Interviewer: How does a binder grip a surface where aromatic rings, which favour nonpolar company, lie among acids and amides that need water or hydrogen-bond partners? That is the problem this site on the bacterial glycine cleavage system H protein poses for an 82-residue minibinder.

The target sequence is: MERMLKVSQEHVWIGIEDQHVFFGLTNYGQSELGQIISVDLPEVGDKVERGEPFGEVESISTVSELIAPVSGTVLAINPELENHPAVINEDPYSEGWMIEVRLKDDSEIKSLMDMDEYYHFVFPDRQ

The starting binder is: MAEAIIETTRELRRESQEYGRKIKGHPLFARLIMVYDRVQPYYVAVLRGRASPETYEELRRLLEELVEVLEAVKAEAARRAQ

Predicted complex (target, then binder):
Amino acid sequence: MERMLKVSQEHVWIGIEDQHVFFGLTNYGQSELGQIISVDLPEVGDKVERGEPFGEVESISTVSELIAPVSGTVLAINPELENHPAVINEDPYSEGWMIEVRLKDDSEIKSLMDMDEYYHFVFPDRQ
Amino acid sequence: MAEAIIETTRELRRESQEYGRKIKGHPLFARLIMVYDRVQPYYVAVLRGRASPETYEELRRLLEELVEVLEAVKAEAARRAQ
Repeated sequence: MERMLKVSQEHVWIGIEDQHVFFGLTNYGQSELGQIISVDLPEVGDKVERGEPFGEVESISTVSELIAPVSGTVLAINPELENHPAVINEDPYSEGWMIEVRLKDDSEIKSLMDMDEYYHFVFPDRQ
Repeated sequence: MAEAIIETTRELRRESQEYGRKIKGHPLFARLIMVYDRVQPYYVAVLRGRASPETYEELRRLLEELVEVLEAVKAEAARRAQ
């Protein structure tokens, strides 16, 4: 069964596996930022709160905050990102995952978009 | 066979990243993003050694679509550079 993806308006996807979720940037999001040269992520055990920054990403052109789509406690951080942040550009939905979070409140998922809704959000004139 | 399609997919994904940045706001950008996103699960299945013959067939079909979209994207990027 395919992993279910939900996406925020801040271009952060979550991959849902029971009470755990993975956060990452969408392909659209990484494309808007350009080549990523570093990320600053929380530590295991840190709390993240929906709508609040959980980290930062630096690209060639800008520094942007990463906004948590849901609340929870950080369980893991992708170890590849320290030395190979470009994996976010290359494989945003798989190897480019950022943090794994244990959900505080799974009802927050209801406010997120599925991929079809997300495409209408980012490409409103598409048909 | 698997190695060749992996290399082809990797190259097309790299080109998608390069040229996508050059055509932001154009309808082709949406098309590129959406086709690229459809490739992802089939490519991952191949990388992990979990691909069926049907997976390879669909990946090849999507890669052909991606090539067509990329050719159009490259032409548009060239127009914007002038």

Designer: Every structure and outcome here is computed, with no experimental confirmation. Each variant is made from the best design so far and compared with it, and only improvements are kept.

Interviewer: In binder helix 2, Asp37 hydrogen-bonds to the target's Asn27, Tyr93 and Tyr119 and rests against those tyrosines. Is D37F enhancing, neutral or detrimental?

Designer: Strongly detrimental to predicted affinity. No reliable binding pose emerges, probably because phenylalanine adds bulk and cannot accept the hydrogen bonds that the carboxylate does.

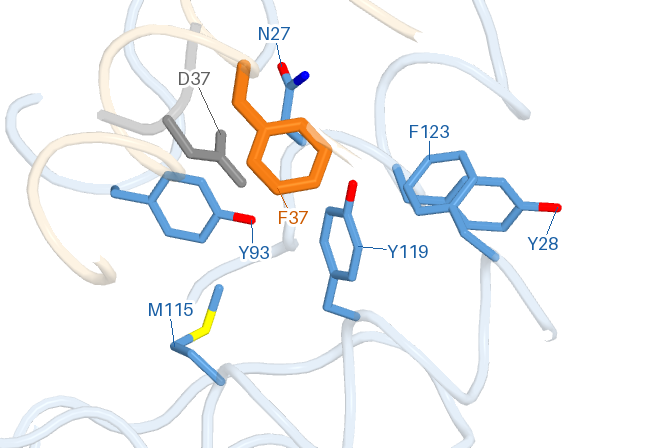
D37F, with the old side chain in gray, the new one in orange, and target residues including Asn27, Tyr93 and Tyr119 in blue. Only one of the repeated predictions is pictured each time, with dashes for its possible hydrogen bonds; the text counts only contacts that most of the models share.

Interviewer: D37Q offers those same partners a polar amide. Is complex formation favoured or disfavoured?

Designer: Heavily disfavoured in the prediction, again without a dependable pose. Polarity alone seems insufficient, and aspartate's charge, its shorter reach or both may matter.

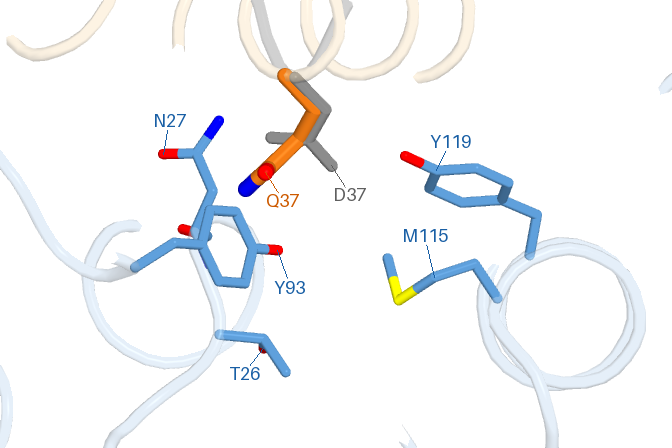
D37Q laid onto the earlier design's pose, near target Asn27, Tyr93 and Tyr119.

Interviewer: Arg21, in binder helix 1, lies against target Gly34. Does R21Q bind more poorly, as a colleague thinks?

Designer: No, it is predicted to bind far more strongly, and R21Q is carried forward. Gln21 hydrogen-bonds to the backbone and side chain of target Ser31, although binder Gln17 loses its bond to target Gln30. The amide appears well placed for specific bonds where arginine offers only packing.

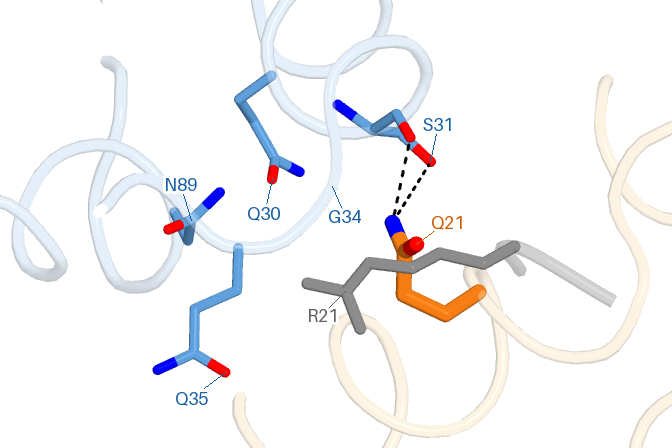
R21Q beside target Gln30, Ser31 and Gly34.

Interviewer: Lys24, in a binder loop, hydrogen-bonds to the backbone of target Ser31 and Glu32. Does K24I disrupt association?

Designer: Yes, modelled association is weaker. Isoleucine only grazes those residues, and binder Gln21 loses its bond to the Ser31 side chain. A likely cause is that a hydrocarbon has nothing to donate to backbone carbonyls.

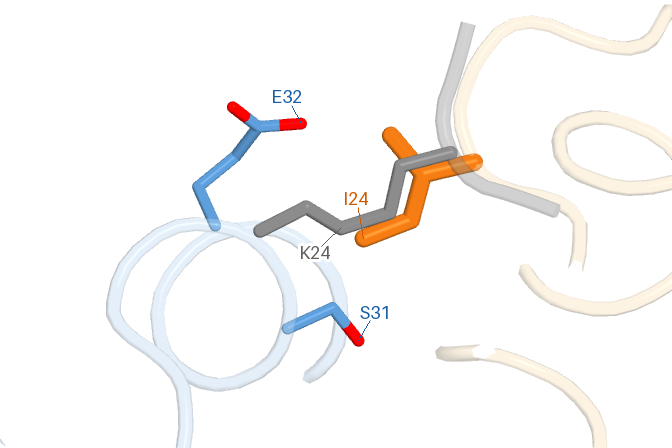
K24I with target Ser31 and Glu32.

Interviewer: K24R puts a different positive group by that same backbone. How would you classify it?

Designer: As very detrimental to predicted binding. Arginine keeps the backbone bonds and adds packing and a salt bridge with target Glu32, while binder Gln17 regains target Gln30. However, binder Gln21 loses the target's Ser31 hydroxyl, and binder Ile33 leaves target Tyr28. The larger group may shift its neighbours, though the contacts hardly explain so large a drop.

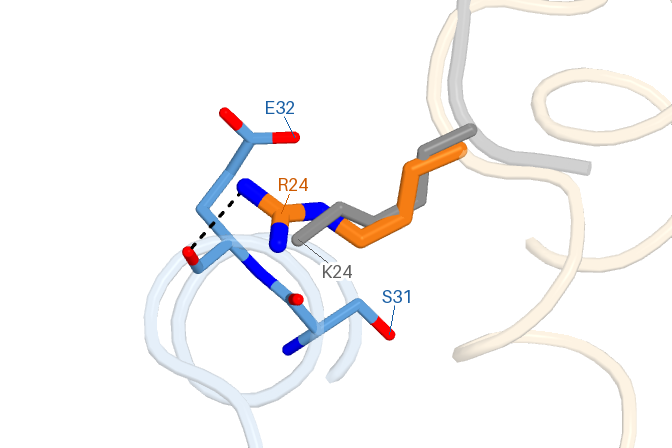
K24R alongside target Ser31 and Glu32.

Interviewer: Arg48, in binder helix 2, just brushes target Glu2 and Ser94. Does R48Y favour or disfavour the complex?

Designer: The computed complex is disfavoured. Tyrosine finds no lasting contact, though the bond from binder Gln17 to target Gln30 returns. Direct contacts say little here; perhaps arginine supplies longer-range attraction to this acidic target.

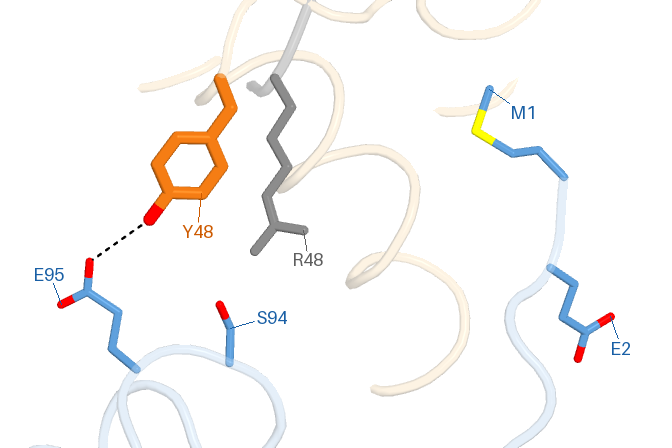
R48Y with target Glu2, Ser94 and Glu95.

Interviewer: Phe29, early in binder helix 2, nestles against target Tyr28, Ser31 and Phe123. My colleague expects poorer binding from F29T. Do you agree?

Designer: Yes, predicted binding is much poorer, and the binder cannot be placed with confidence. Threonine is presumably too small and polar to cover that aromatic patch.

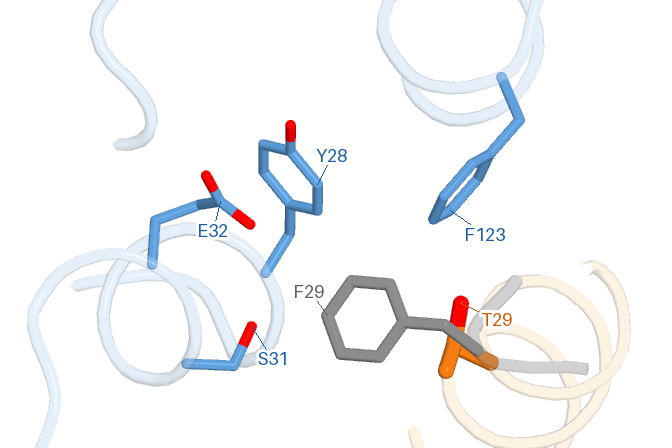
F29T among target Tyr28, Ser31 and Phe123.

Interviewer: Tyr36, in binder helix 2, leans on target Asn27 and hydrogen-bonds to the backbone of target Glu90. Is association disrupted by Y36R?

Designer: Yes, severely in the prediction, which yields no trustworthy pose. Arginine can donate hydrogen bonds, but its flexible, charged chain probably cannot replace a rigid ring holding a hydroxyl in position.

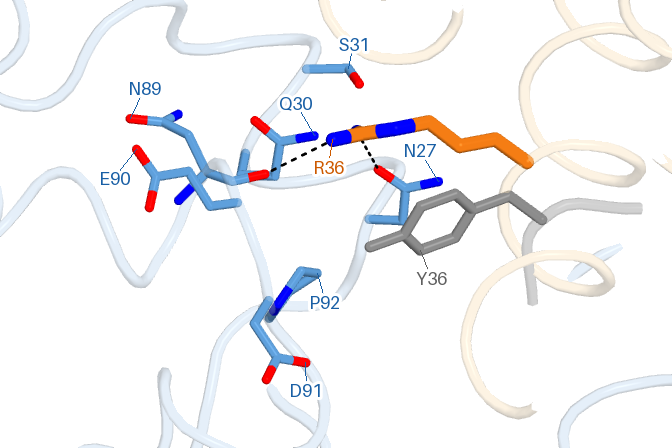
Y36R near target Asn27, Glu90 and Pro92.

Interviewer: Ala30, in binder helix 2, sits against target Phe123 and Arg126. Is A30Q enhancing, neutral or detrimental?

Designer: Highly detrimental to modelled affinity. Glutamine still touches both, and binder Gln17 gains packing with target Asn89. But binder Met34 parts from target Arg126, and binder Gln21 from the target's Ser31 hydroxyl. This suggests a close fit with little room beyond a methyl group.

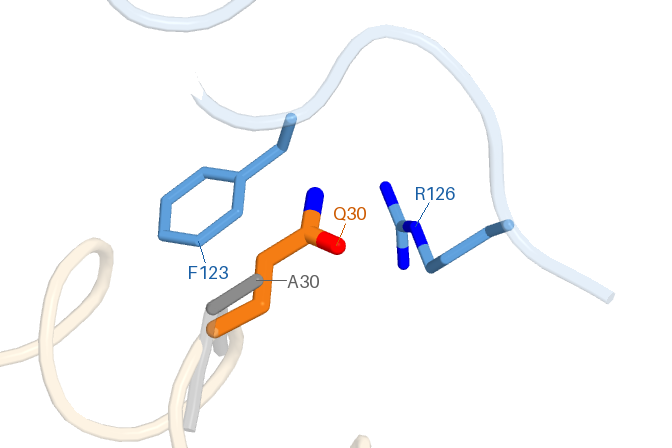
A30Q facing target Phe123 and Arg126.

Interviewer: Y36L puts an aliphatic side chain where the binder's tyrosine meets target Asn27 and Glu90. Is complex formation favoured?

Designer: It is predicted to be strongly disfavoured, with no settled pose. Hydrophobicity alone apparently falls short, since leucine has neither the flat ring nor the hydroxyl.

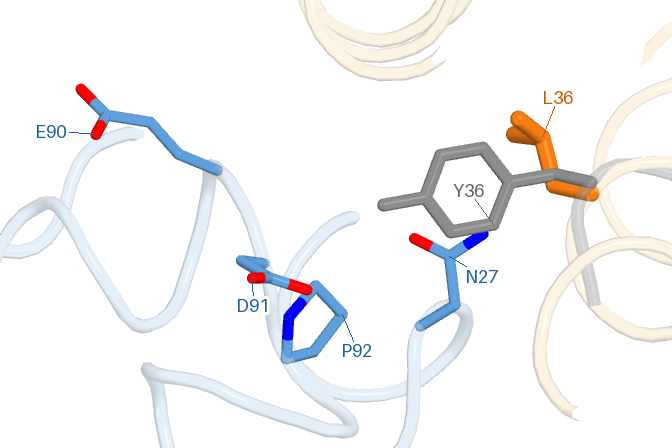
Y36L with target Asn27, Glu90 and Pro92.

Interviewer: A30D places an acid where the binder's alanine meets target Phe123 and Arg126. My colleague suspects weaker binding. What is your view?

Designer: The prediction agrees, by a wide margin. A salt bridge to Arg126 forms, but binder Phe29 loses target Phe123, binder Met34 loses Arg126, and binder Gln21 loses the target's Ser31 hydroxyl. As with glutamine, a larger polar group seems to unsettle the surrounding fit.

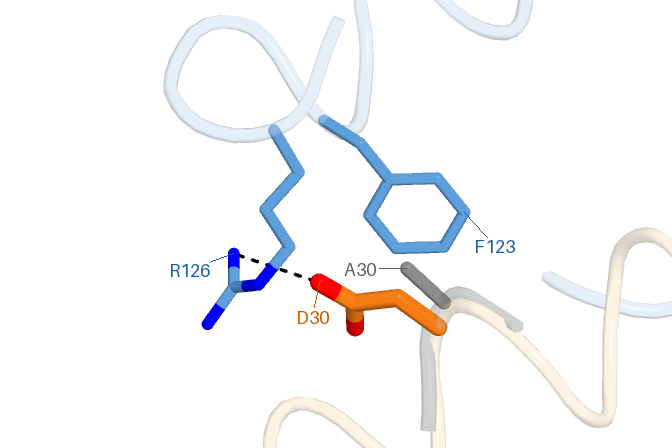
A30D beside target Phe123 and Arg126.

Interviewer: F29R replaces the binder ring lying on target Tyr28, Ser31 and Phe123. Does it disrupt association?

Designer: Yes, computed association weakens. Arginine hydrogen-bonds to Ser31 and pairs with target Glu32, and binder Gln17 regains target Gln30. The aromatic packing goes, along with bonds from binder Gln21 and Lys24 to Ser31 and from binder Tyr36 to target Glu90. The new polar contacts may explain why this costs less than threonine.

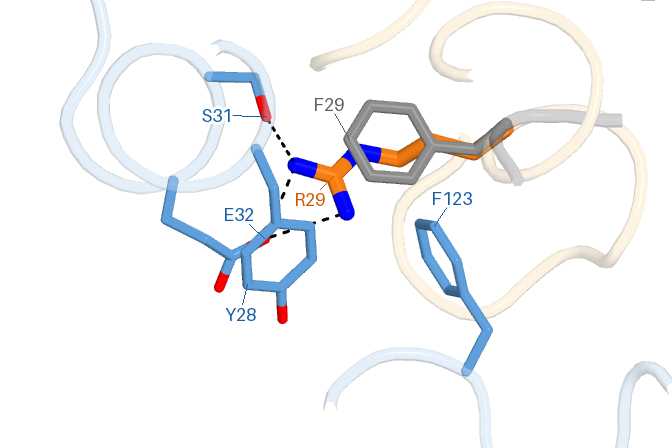
F29R with target Tyr28, Ser31, Glu32 and Phe123.

Interviewer: In the best design so far, Gln17 of helix 1 hydrogen-bonds to target Asn27 and the backbone of target Asn89. How do you classify Q17H?

Designer: Sharply detrimental to expected affinity. Histidine merely rests on Asn89, and binder Ile33 loses target Tyr28. The ring probably cannot reproduce the reach and bonding geometry of glutamine's amide.

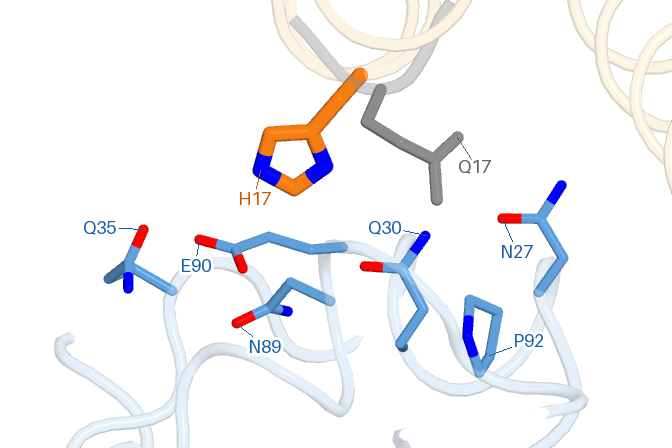
Q17H near target Asn27, Gln30 and Asn89.

Interviewer: Met34, in binder helix 2, contacts target Tyr119 and Arg126. Is the complex favoured or disfavoured by M34V?

Designer: Favoured in the prediction, so M34V joins R21Q. Valine keeps Tyr119 and gives up Arg126, while binder Pro41 now settles against target Glu2. A compact side chain may let the helix seat more snugly.

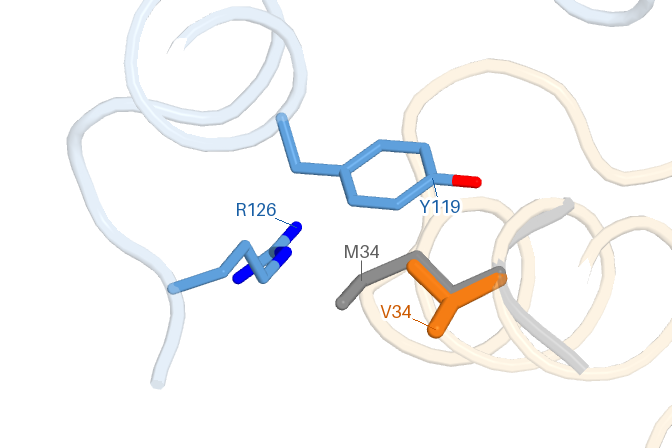
M34V with target Tyr119 and Arg126.

Interviewer: Binder Tyr36 now touches target Pro92 as well as Asn27 and the Glu90 backbone. Does Y36T bind more poorly, as my colleague believes?

Designer: Yes, far more poorly as modelled. Threonine hydrogen-bonds to Asn27, and binder Gln17 and Gln40 gain bonds to target Gln30 and Asp91, respectively. These apparently cannot make up for no longer reaching Pro92 and Glu90.

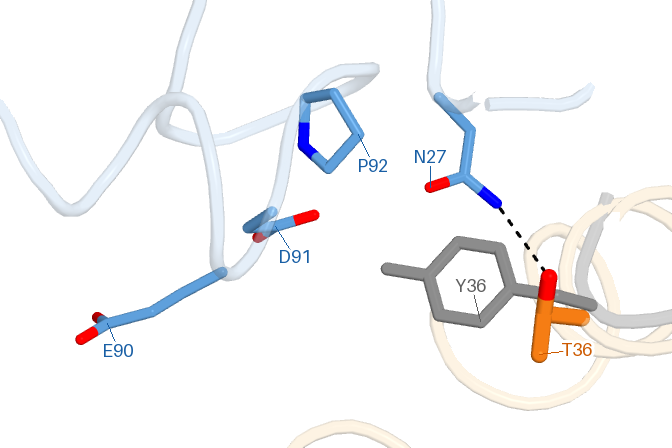
Y36T beside target Asn27, Glu90, Asp91 and Pro92.

Interviewer: D37E lengthens the binder acid that bonds to target Asn27, Tyr93 and Tyr119. Does that disrupt association?

Designer: Yes, predicted association suffers greatly, and no convincing pose remains. With the charge unchanged, the extra methylene probably carries the carboxylate out of register with its partners.

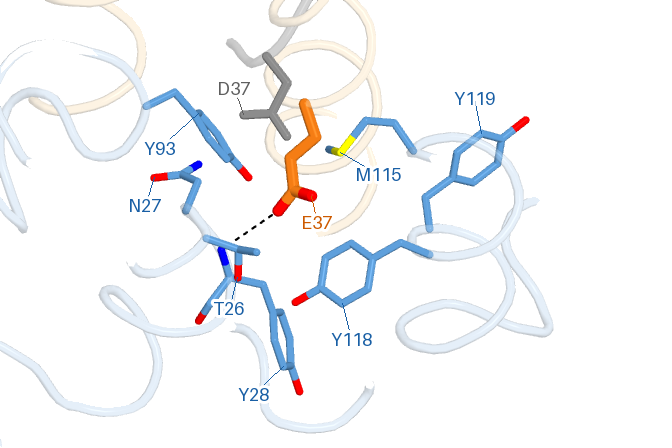
D37E among target Asn27, Tyr93 and Tyr119.

Interviewer: Y36A removes the binder ring that spans target Asn27, Pro92 and Glu90. Enhancing, neutral or detrimental?

Designer: Very detrimental to computed affinity. Alanine scarcely reaches Asn27, although binder Gln17 gains packing with target Asn89. Together with the other replacements, this points to a need for tyrosine's shape and bonding, without separating ring from hydroxyl.

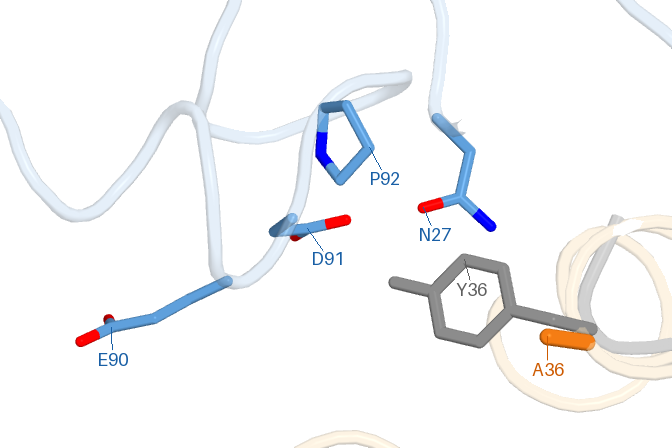
Y36A near target Asn27, Glu90 and Pro92.

Interviewer: Binder Gln21 bonds to the backbone and hydroxyl of target Ser31. Does Q21D favour or disfavour complex formation?

Designer: It strongly disfavours the predicted complex. Aspartate makes only glancing contact with Ser31, plausibly because it is shorter and lacks the amide's hydrogen-bond donor.

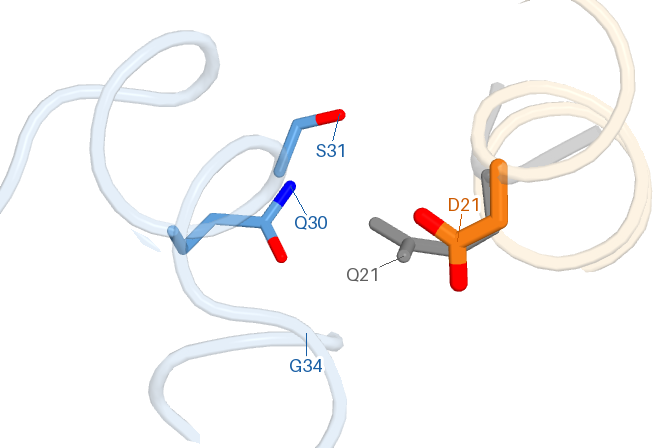
Q21D with target Gln30, Ser31 and Gly34.

Interviewer: Pro41, in binder helix 2, rests against target Glu2. My colleague thinks P41E weakens binding. Is that so?

Designer: Yes, it is predicted to weaken it greatly. Glutamate holds no stable target contact, though binder Gln17 regains target Gln30. Lost packing and repulsion from Glu2 are plausible causes, and removing proline may also alter the helix's shape.

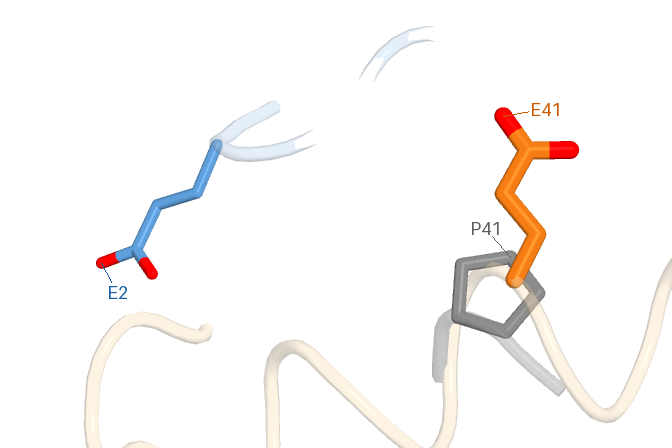
P41E with target Glu2.

Interviewer: Which design is best overall?

Designer: The one carrying R21Q and M34V. It is predicted to bind far better than the start, with a confidently modelled interface.

Its sequence is: MAEAIIETTRELRRESQEYGQKIKGHPLFARLIVVYDRVQPYYVAVLRGRASPETYEELRRLLEELVEVLEAVKAEAARRAQ

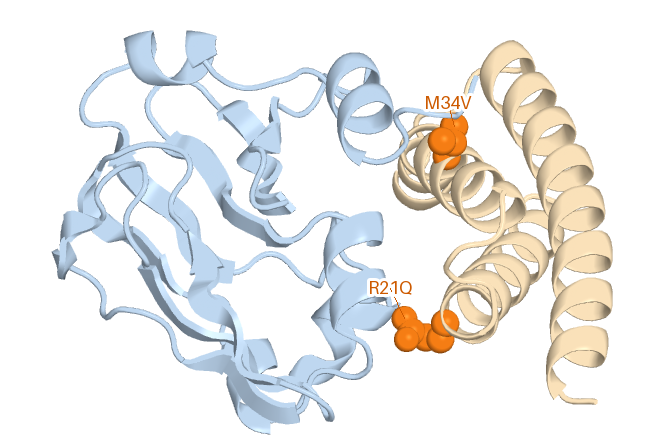
The final complex, with the target pale blue, the binder pale orange, and binder Gln21 and Val34 as orange spheres.

Interviewer: What does this target want from a binder?

Designer: The predictions favour closely fitted polar groups beside a nonpolar patch. On binder helix 2, that means a short acid, Asp37, for target Asn27, Tyr93 and Tyr119, and Tyr36 to span target Asn27, Pro92 and the Glu90 backbone. Binder Phe29 and Ile33 cover target Tyr28 and Phe123, although Ile33 itself is not varied. Nearby, the binder does best with compact residues: Ala30, Val34 and Pro41.

On helix 1 and the loop, the predictions favour binder Gln17 for target Asn27 and Asn89, and binder Gln21 and Lys24 for target Ser31. Binder Arg13, also not varied, pairs with target Asp91, and binder Arg48 is preferred to tyrosine despite its faint contact.

They argue against losing the binder's rings at 29 and 36, lengthening its acid at 37, putting larger polar groups at 30, or placing acids at 21 and 41. They also caution against trading an existing fit for a salt bridge: the new bridges from binder positions 24, 29 and 30 each come with lost contacts elsewhere and weaker predicted binding.